Nanobody binding to a CLIP-associated protein-like target

The target is the CLIP-associated protein-like protein from Arachis, or possibly one domain of it.

Target sequence: MFVSSSLQYFNQILTVVLEVLDDSDSSIRELALSMLVEMLKTQKDAMESSVEIVIEKLLNVTKDRVPMVSNEAEHCLNIVLSQHDPFRCLSVIVPLLVTEDEKTLVTCINCLTKVMIKFCFK

Starting nanobody, numbered sequentially along the chain: QVQLVESGGGLVRTGGSLRLSCAASGSDLSRAWFKWYRQAPGLQREWIATIYSIGITNYASSVEGRFTGSRENEETVYLYLNNLEPEDTAVYYCEVEIPRTNEHYWGQGTQVTVSS

Predicted structure:
């Protein structure tokens, strides 16, 4: 059985991007988020297998102390939530509601609102 | 807090195999990412594999096809080292990352020695 080489390369690049999001230099973290946005826009199908891990990491990055980084992380998270399966997005978000961290709770509730609106047409 | 214990290292001949394990204990590890690194004497620490919470495993090109990561449960991962070469000799470290909090925990390392 042939496993796609392009998905393997995508996953390796994604792993590097996720590691660079931990860089001490905020300019490097911004660049990593710009790269992630491009991957979401141009390789949506390849991203499908990794949606959960991307959401988990982005929820932390939205708490970044540098506003340019946190704002871009929220932008990236909104793209993920708009483009991918809502049930998979909920599987990551709902367990985080047990956290006591106020910023994380606010972010998770905002994400749930967006996902629920997507499901519930009035 | 998360505590990590690596095990399974040892001395093996070229072409041999080993199974490393990383056992973590602490609070909720269901979403933890396990990573394997190695460091040979005098060299920089090298990333070799990441085992994500959702069963995706990525490998460095230097070990792909020879090493296999698996996750037995939320707290335990294995790294199967096959077709070992002397250049694989290093201390192998497990790291646990909690992505939503960006907490990183490291084990003490386990020595792998591959003899000619």
């Amino acid at each position: 059985m042939f496993v796609s080489s392009s998905l393997q390369y995508f996953n390796q690049i994604l792993t590097v991007v996720l590691e660079v999001l931990d860089d001490s230099d905020s300019s490097i973290r911004e660049l990593a988020l710009s790269m992630l946005v491009e991957m979401l826009k141009t390789q949506k199908d390849a991203m499908e297998s990794s949606v959960e891990i991307v959401i988990e990491k982005l929820l932390n990055v939205t708490k970044d102390r540098v506003p340019m980084v946190s704002n871009e992380a929220e932008h990236c998270l909104n793209i993920v939530l708009s483009q991918h399966d809502p049930f998979r997005c909920l599987s990551v978000i709902v367990p985080l509601l047990v956290t006591e961290d106020e910023k994380t709770l606010v972010t998770c509730i905002n994400c749930l609102t967006k996902v629920m609106i997507k499901f519930c047409f009035k | 807090q998360v505590q990590l214990v690596e095990s399974g290292g040892g001395l093996v001949r070229t072409g041999g195999s080993l199974r490393l394990s990383c056992a973590a204990s602490g609070s909720d590890l269901s979403r933890a990412w396990f990573k394997w690194y190695r460091q040979a004497p005098g060299l920089q620490r090298e990333w070799i594999a990441t085992i994500y919470s959702i069963g995706i495993t990525n490998y460095a090109s230097s070990v792909e096809g020879r090493f296999t990561g698996s996750r037995e449960n939320e707290e335990t991962v294995y790294l199967y080292l096959n077709n070992l070469e002397p250049e694989d000799t290093a201390v192998y470290y497990c790291e646990v990352e909690i992505p939503r909090t960006n907490e990183h925990y490291w084990g003490q390392g386990t020595q792998v020695t591959v003899s000619s």

All structures and binding outcomes described here are computed predictions rather than measurements.

The first variant makes the replacement Y59F in CDR2, and it is predicted to improve binding. Both residues hydrogen-bond to target Q12 through the backbone, so removing the tyrosine hydroxyl leaves that bond intact. The unchanged contact does not explain the gain. This variant becomes the current lead.

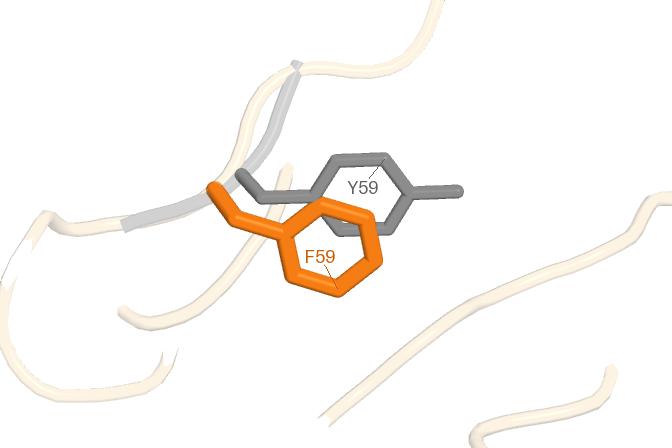
Y59F, with the old side chain gray and the new one orange; target residues, blue in close-ups, are too distant to appear here. Each close-up shows one of several predicted models, with close polar atoms joined by dashes; the discussion ignores those that don't recur across predictions.

Combining Y52H, S53F and N58S in CDR2 is expected to hurt badly. In the lead, binder Y52 hydrogen-bonds to target T15 and rests against L18 and I53. Binder N58 hydrogen-bonds to target T15 and the N11 backbone, while binder S53 only grazes target I53. The shorter residues at 52 and 58 may fall short of these partners, but the variant has no reliable pose and no single replacement can be blamed.

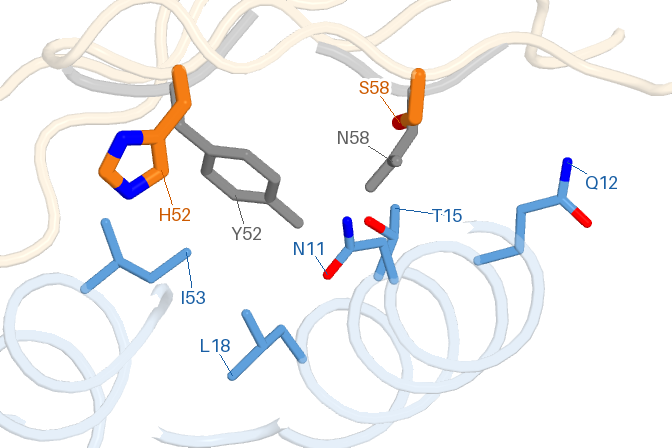
N58S and Y52H overlaid on the lead's pose, near target N11, T15, L18 and I53.

With T50Y and I56H in CDR2 and P99R in CDR3, predicted affinity falls sharply. Binder T50 and I56 make only glancing contact in the lead, and P99 lies against target K57. An arginine beside that lysine could be repelled, and tyrosine may be too large at 50. Both ideas are tentative, since the variant cannot be placed with confidence.

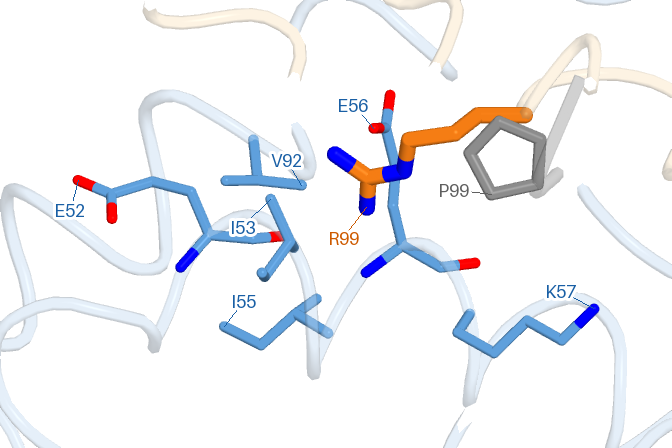
P99R overlaid on the lead's pose, with target residues including I53, E56 and K57.

The single CDR2 replacement I54L comes out far behind in the prediction. Binder I54 sits against target I53, and no dependable pose emerges with leucine. The two side chains are equal in size but branch at different carbons, which suggests that shape matters in this arrangement. The lead still carries only Y59F.

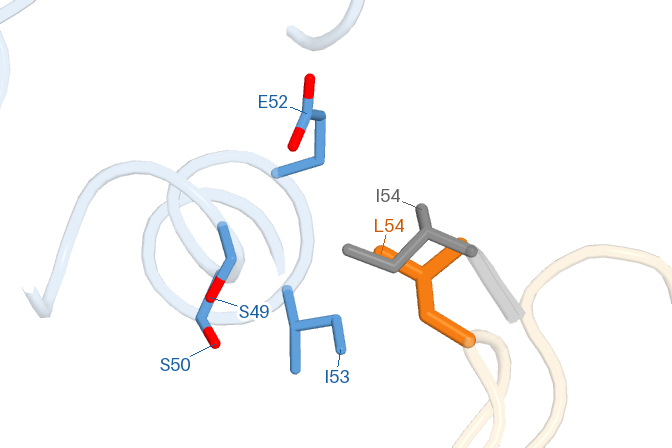
I54L beside target S49, S50, E52 and I53.

Y52I, also in CDR2, comes out ahead in the prediction. The tyrosine's hydrogen bond to target T15 and contact with L18 give way to isoleucine packing against target E52, I53 and E56, and the nanobody shifts. Binder R31 moves from target E56 to L96, binder W33 gains contact with target E56, and binder W47 reaches target N11. Meanwhile binder I54 leaves target I53, and binder N58 loses its bond to the target N11 backbone.

A compact hydrophobic residue may let the binder settle more comfortably on this helix, where even the glutamates offer nonpolar stems to pack against. The current lead now carries Y52I and Y59F.

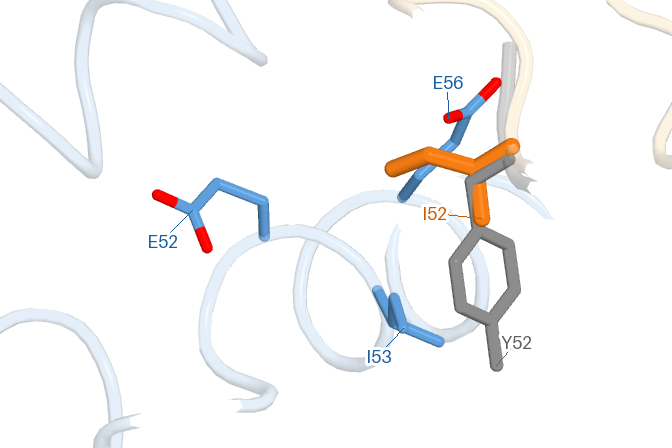
Y52I near target E52, I53 and E56, with the earlier binder overlaid on the variant's pose.

In CDR3, E97W is predicted to impair binding severely. Binder E97 forms a salt bridge with target K57, although it also lies near the like charge of target D22. Tryptophan removes both the attraction and the repulsion while adding a large ring, and the variant has no trustworthy pose. The salt bridge may outweigh the repulsion, or the ring may simply not fit.

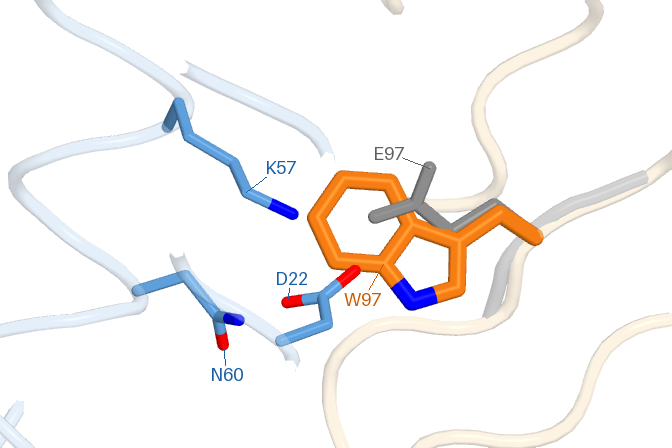
E97W overlaid on the lead's pose, near target D22, K57 and N60.

The CDR2 replacement I56M is predicted to be very harmful. Isoleucine and methionine both lie against target E52, so the contacts do not account for the loss. The lead is unchanged.

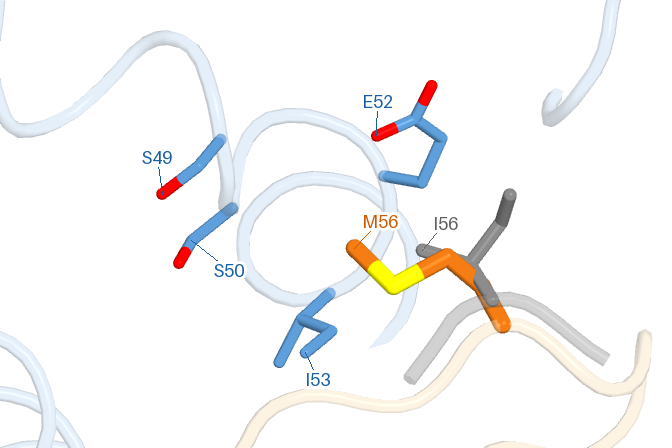
I56M beside target S49, S50, E52 and I53.

R31Q in CDR1, together with I54L and N58D in CDR2, makes predicted affinity fall steeply. In the lead, binder R31 touches target L96 near the positive K63, and binder I54 now rests on target V92 and P95. Binder N58 hydrogen-bonds to target S50 and lies against I53. Aspartate would put a charge beside that hydrophobic side chain, which could be costly, but the variant's pose is uncertain and the replacements cannot be separated.

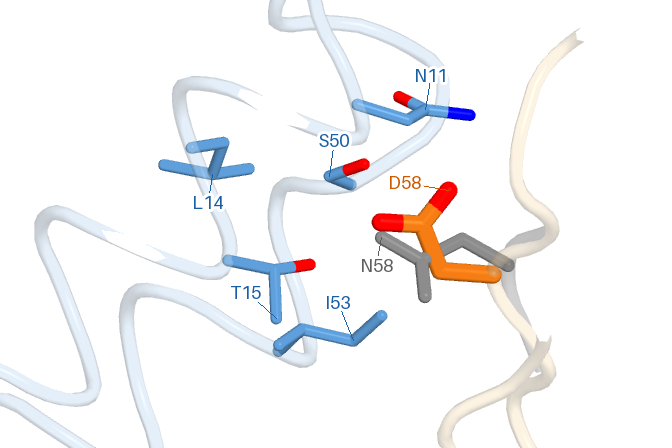
N58D overlaid on the lead's pose, with target residues including N11, T15, S50 and I53.

A variant with R31K in CDR1 and I52H and N58I in CDR2 is expected to hurt binding greatly. Lysine keeps the charge at 31, but histidine puts a polar ring where binder I52 meets target E52, I53 and E56. Isoleucine at 58 cannot make a side-chain hydrogen bond to target S50. Either could matter, though there is no reliable model of the complex to decide between them.

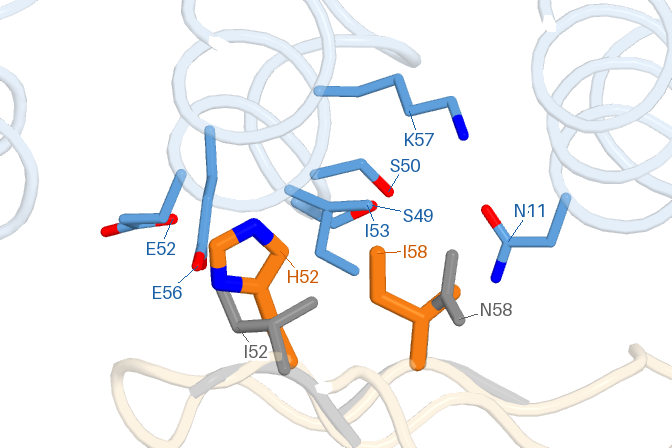
N58I and I52H overlaid on the lead's pose, with target residues including S50, E52, I53 and E56.

Joining I54L and I56M in CDR2 with P99M in CDR3 makes predicted affinity rise. Binder L54 keeps the contact with target V92 and P95, and binder M56 stays against target E52. Binder M99 retains the backbone hydrogen bond to target N60 and adds packing against K57 and N60. All three replacements pass into the current lead.

The added packing makes the long, flexible methionine at 99 a plausible contributor, but it is not tested alone. Notice that I56M by itself is predicted to harm the same parent, as is I54L in the earlier pose. The value of a replacement appears to depend on what accompanies it.

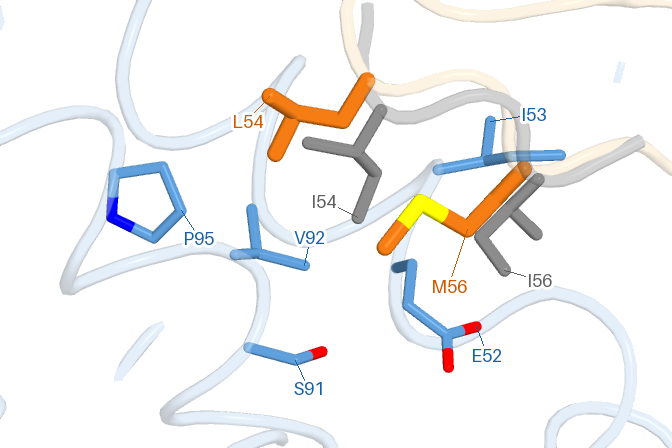
I54L and I56M near target E52, I53, S91, V92 and P95.

The next variant carries W33Q in CDR1, T57S in CDR2 and E97D in CDR3, and it lands far behind in the prediction. Binder W33 spreads across target I53, E56 and K57 and hydrogen-bonds to E56, whereas binder T57 only brushes target S49 and I53. Glutamine lacks the broad ring, and aspartate at 97 may be too short for the salt bridge to target K57. These remain inferences, as the variant has no well-defined pose.

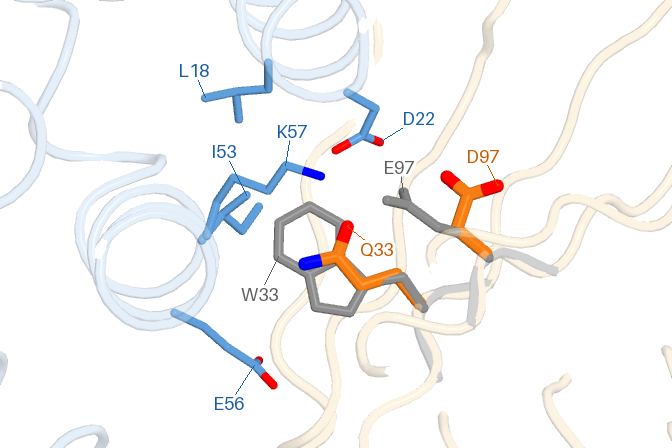
W33Q and E97D overlaid on the lead's pose, near target L18, D22, I53, E56 and K57.

F59G in CDR2 is predicted to impair binding strongly. In the current lead, the backbone of F59 hydrogen-bonds to target N11. Glycine could in principle do the same, yet the variant cannot be reliably placed. Since tyrosine and phenylalanine both support a backbone bond here, an aromatic side chain may hold this segment in position, while glycine leaves it too mobile.

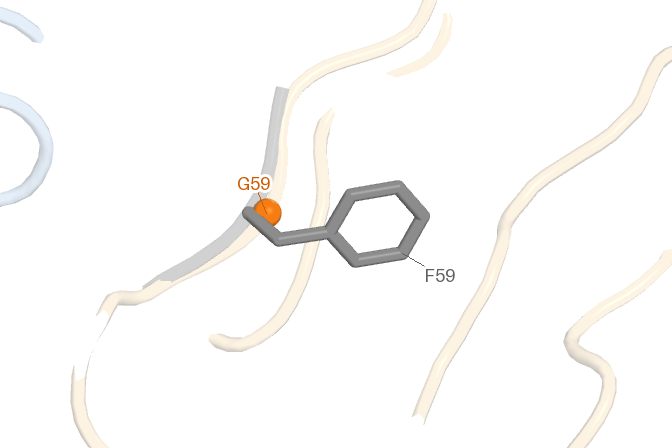
F59G overlaid on the lead's pose, with no target residue near enough to be drawn.

Predicted affinity falls a long way with T57K in CDR2. The threonine lightly touches target S49 and I53, while the lysine grazes target T15 in a different binding pose. Little direct contact is at stake, so the long, charged side chain may instead be incompatible with the lead's arrangement.

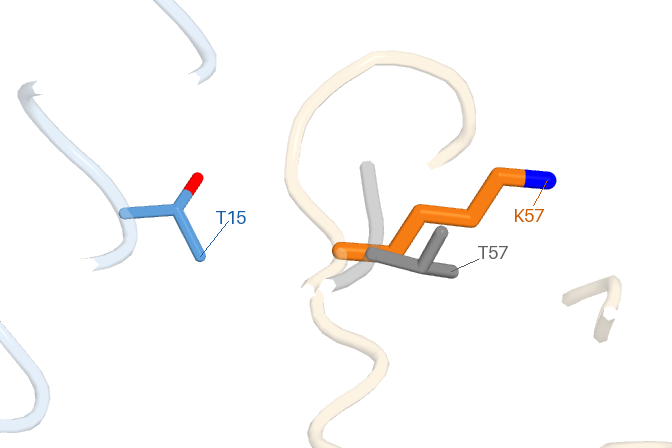
T57K near target T15, with the earlier binder overlaid on the variant's pose.

In CDR1, W33H is expected to hurt considerably. Histidine keeps the hydrogen bond to target E56 but loses the tryptophan's packing against target I53, E56 and K57. Elsewhere, binder T50 gains contact with target I53 and binder L54 loses target P95. Because the hydrogen bond survives, the comparison suggests that much of tryptophan's value lies in its large nonpolar face.

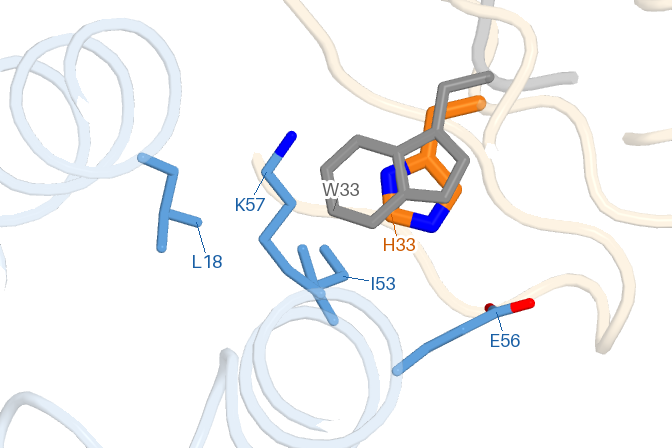
W33H beside target L18, I53, E56 and K57.

The CDR2 replacement S53R is predicted to be strongly harmful. Binder S53 hydrogen-bonds to target E56 through both backbone and side chain. Arginine trades these bonds for a salt bridge to E56, packing against target E56 and L96, and a hydrogen bond to the target V92 backbone. Binder M56 also gains contact with target V92, but binder L54 loses it, and binder I52 loses target E52.

The new interactions look attractive, yet they seem not to repay the loss of serine's close hydrogen bonds and the disturbance to its neighbors. The lead keeps S53.

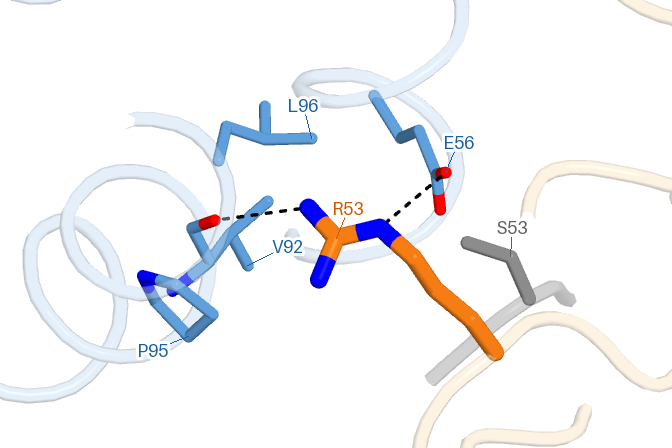
S53R beside target E56, V92, P95 and L96.

T57R in CDR2 comes out far behind the current lead in the prediction. As with lysine, the pose changes, and faint contact with target S49 and I53 becomes faint contact with T15. The agreement supports the idea that a long, positive side chain does not suit this position.

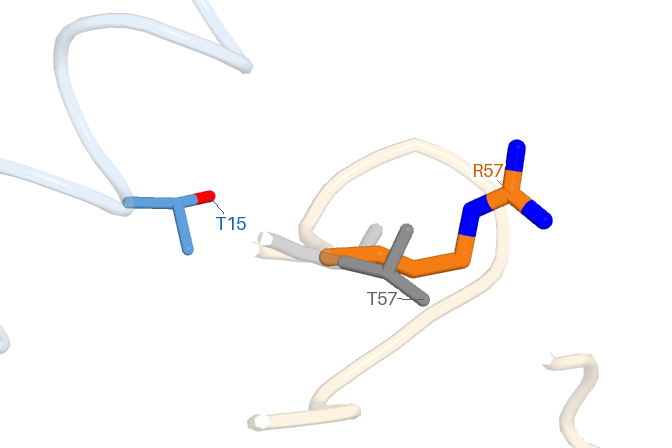
T57R near target T15, with the earlier binder overlaid on the variant's pose.

Together, R31P in CDR1, T57Q in CDR2 and H104S in CDR3 are predicted to impair binding greatly. In the lead, binder R31 lies against target L96, T57 makes little contact, and binder H104 just reaches target D22. Proline could remove the L96 contact and distort the loop, while glutamine again lengthens residue 57. With no dependable pose, the cause stays unresolved.

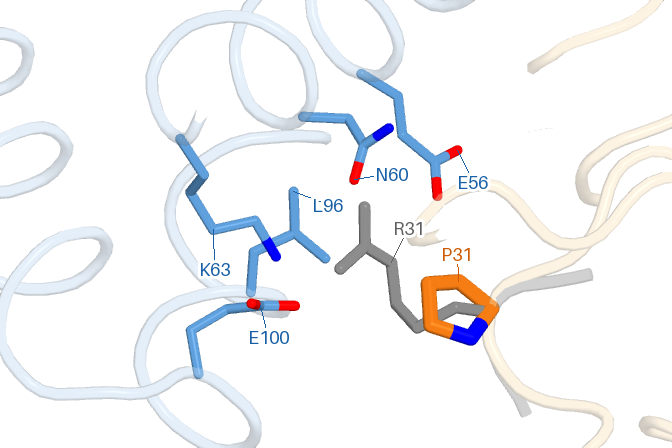
R31P overlaid on the lead's pose, near target E56, N60, K63, L96 and E100.

The best design overall carries Y52I, I54L, I56M, Y59F and P99M. It comes out far ahead of the starting nanobody in the prediction, and its interface is modelled with confidence.

Final sequence: QVQLVESGGGLVRTGGSLRLSCAASGSDLSRAWFKWYRQAPGLQREWIATIISLGMTNFASSVEGRFTGSRENEETVYLYLNNLEPEDTAVYYCEVEIMRTNEHYWGQGTQVTVSS

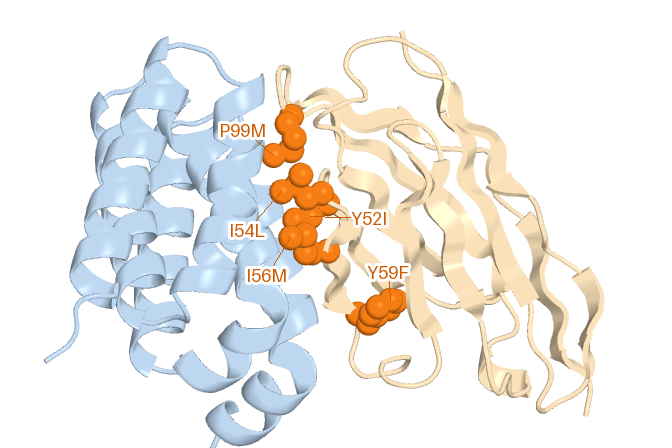
The whole final complex, with the target pale blue, the binder pale orange, and side chains that differ from the start shown as orange spheres.

The predictions favor a binder that covers the target helix bearing E52, I53, E56, K57 and N60. On the binder, this means a broad tryptophan at 33, a compact hydrophobic isoleucine at 52, and a small serine at 53 that hydrogen-bonds to target E56. Binder L54, M56 and M99 are favored as a set, with leucine on target V92 and P95 and the methionines on target E52 and on K57 and N60, respectively.

Polar contacts surround this core in the model. Binder E97 pairs with target K57, binder K35 and Y37 engage target E19, and binder N58 hydrogen-bonds to target S50. Binder W47, A60 and S61, which are not varied, meet the target helix from Q8 to T15. Beside them, position 59 favors an aromatic residue, with phenylalanine ahead of tyrosine.

The predictions argue against a smaller ring at binder position 33, arginine at 53, long positive side chains at 57, glycine at 59 and tryptophan at 97. They also favor judging replacements at 54 and 56 in combination, since changes expected to hurt alone can belong to a set that is expected to help.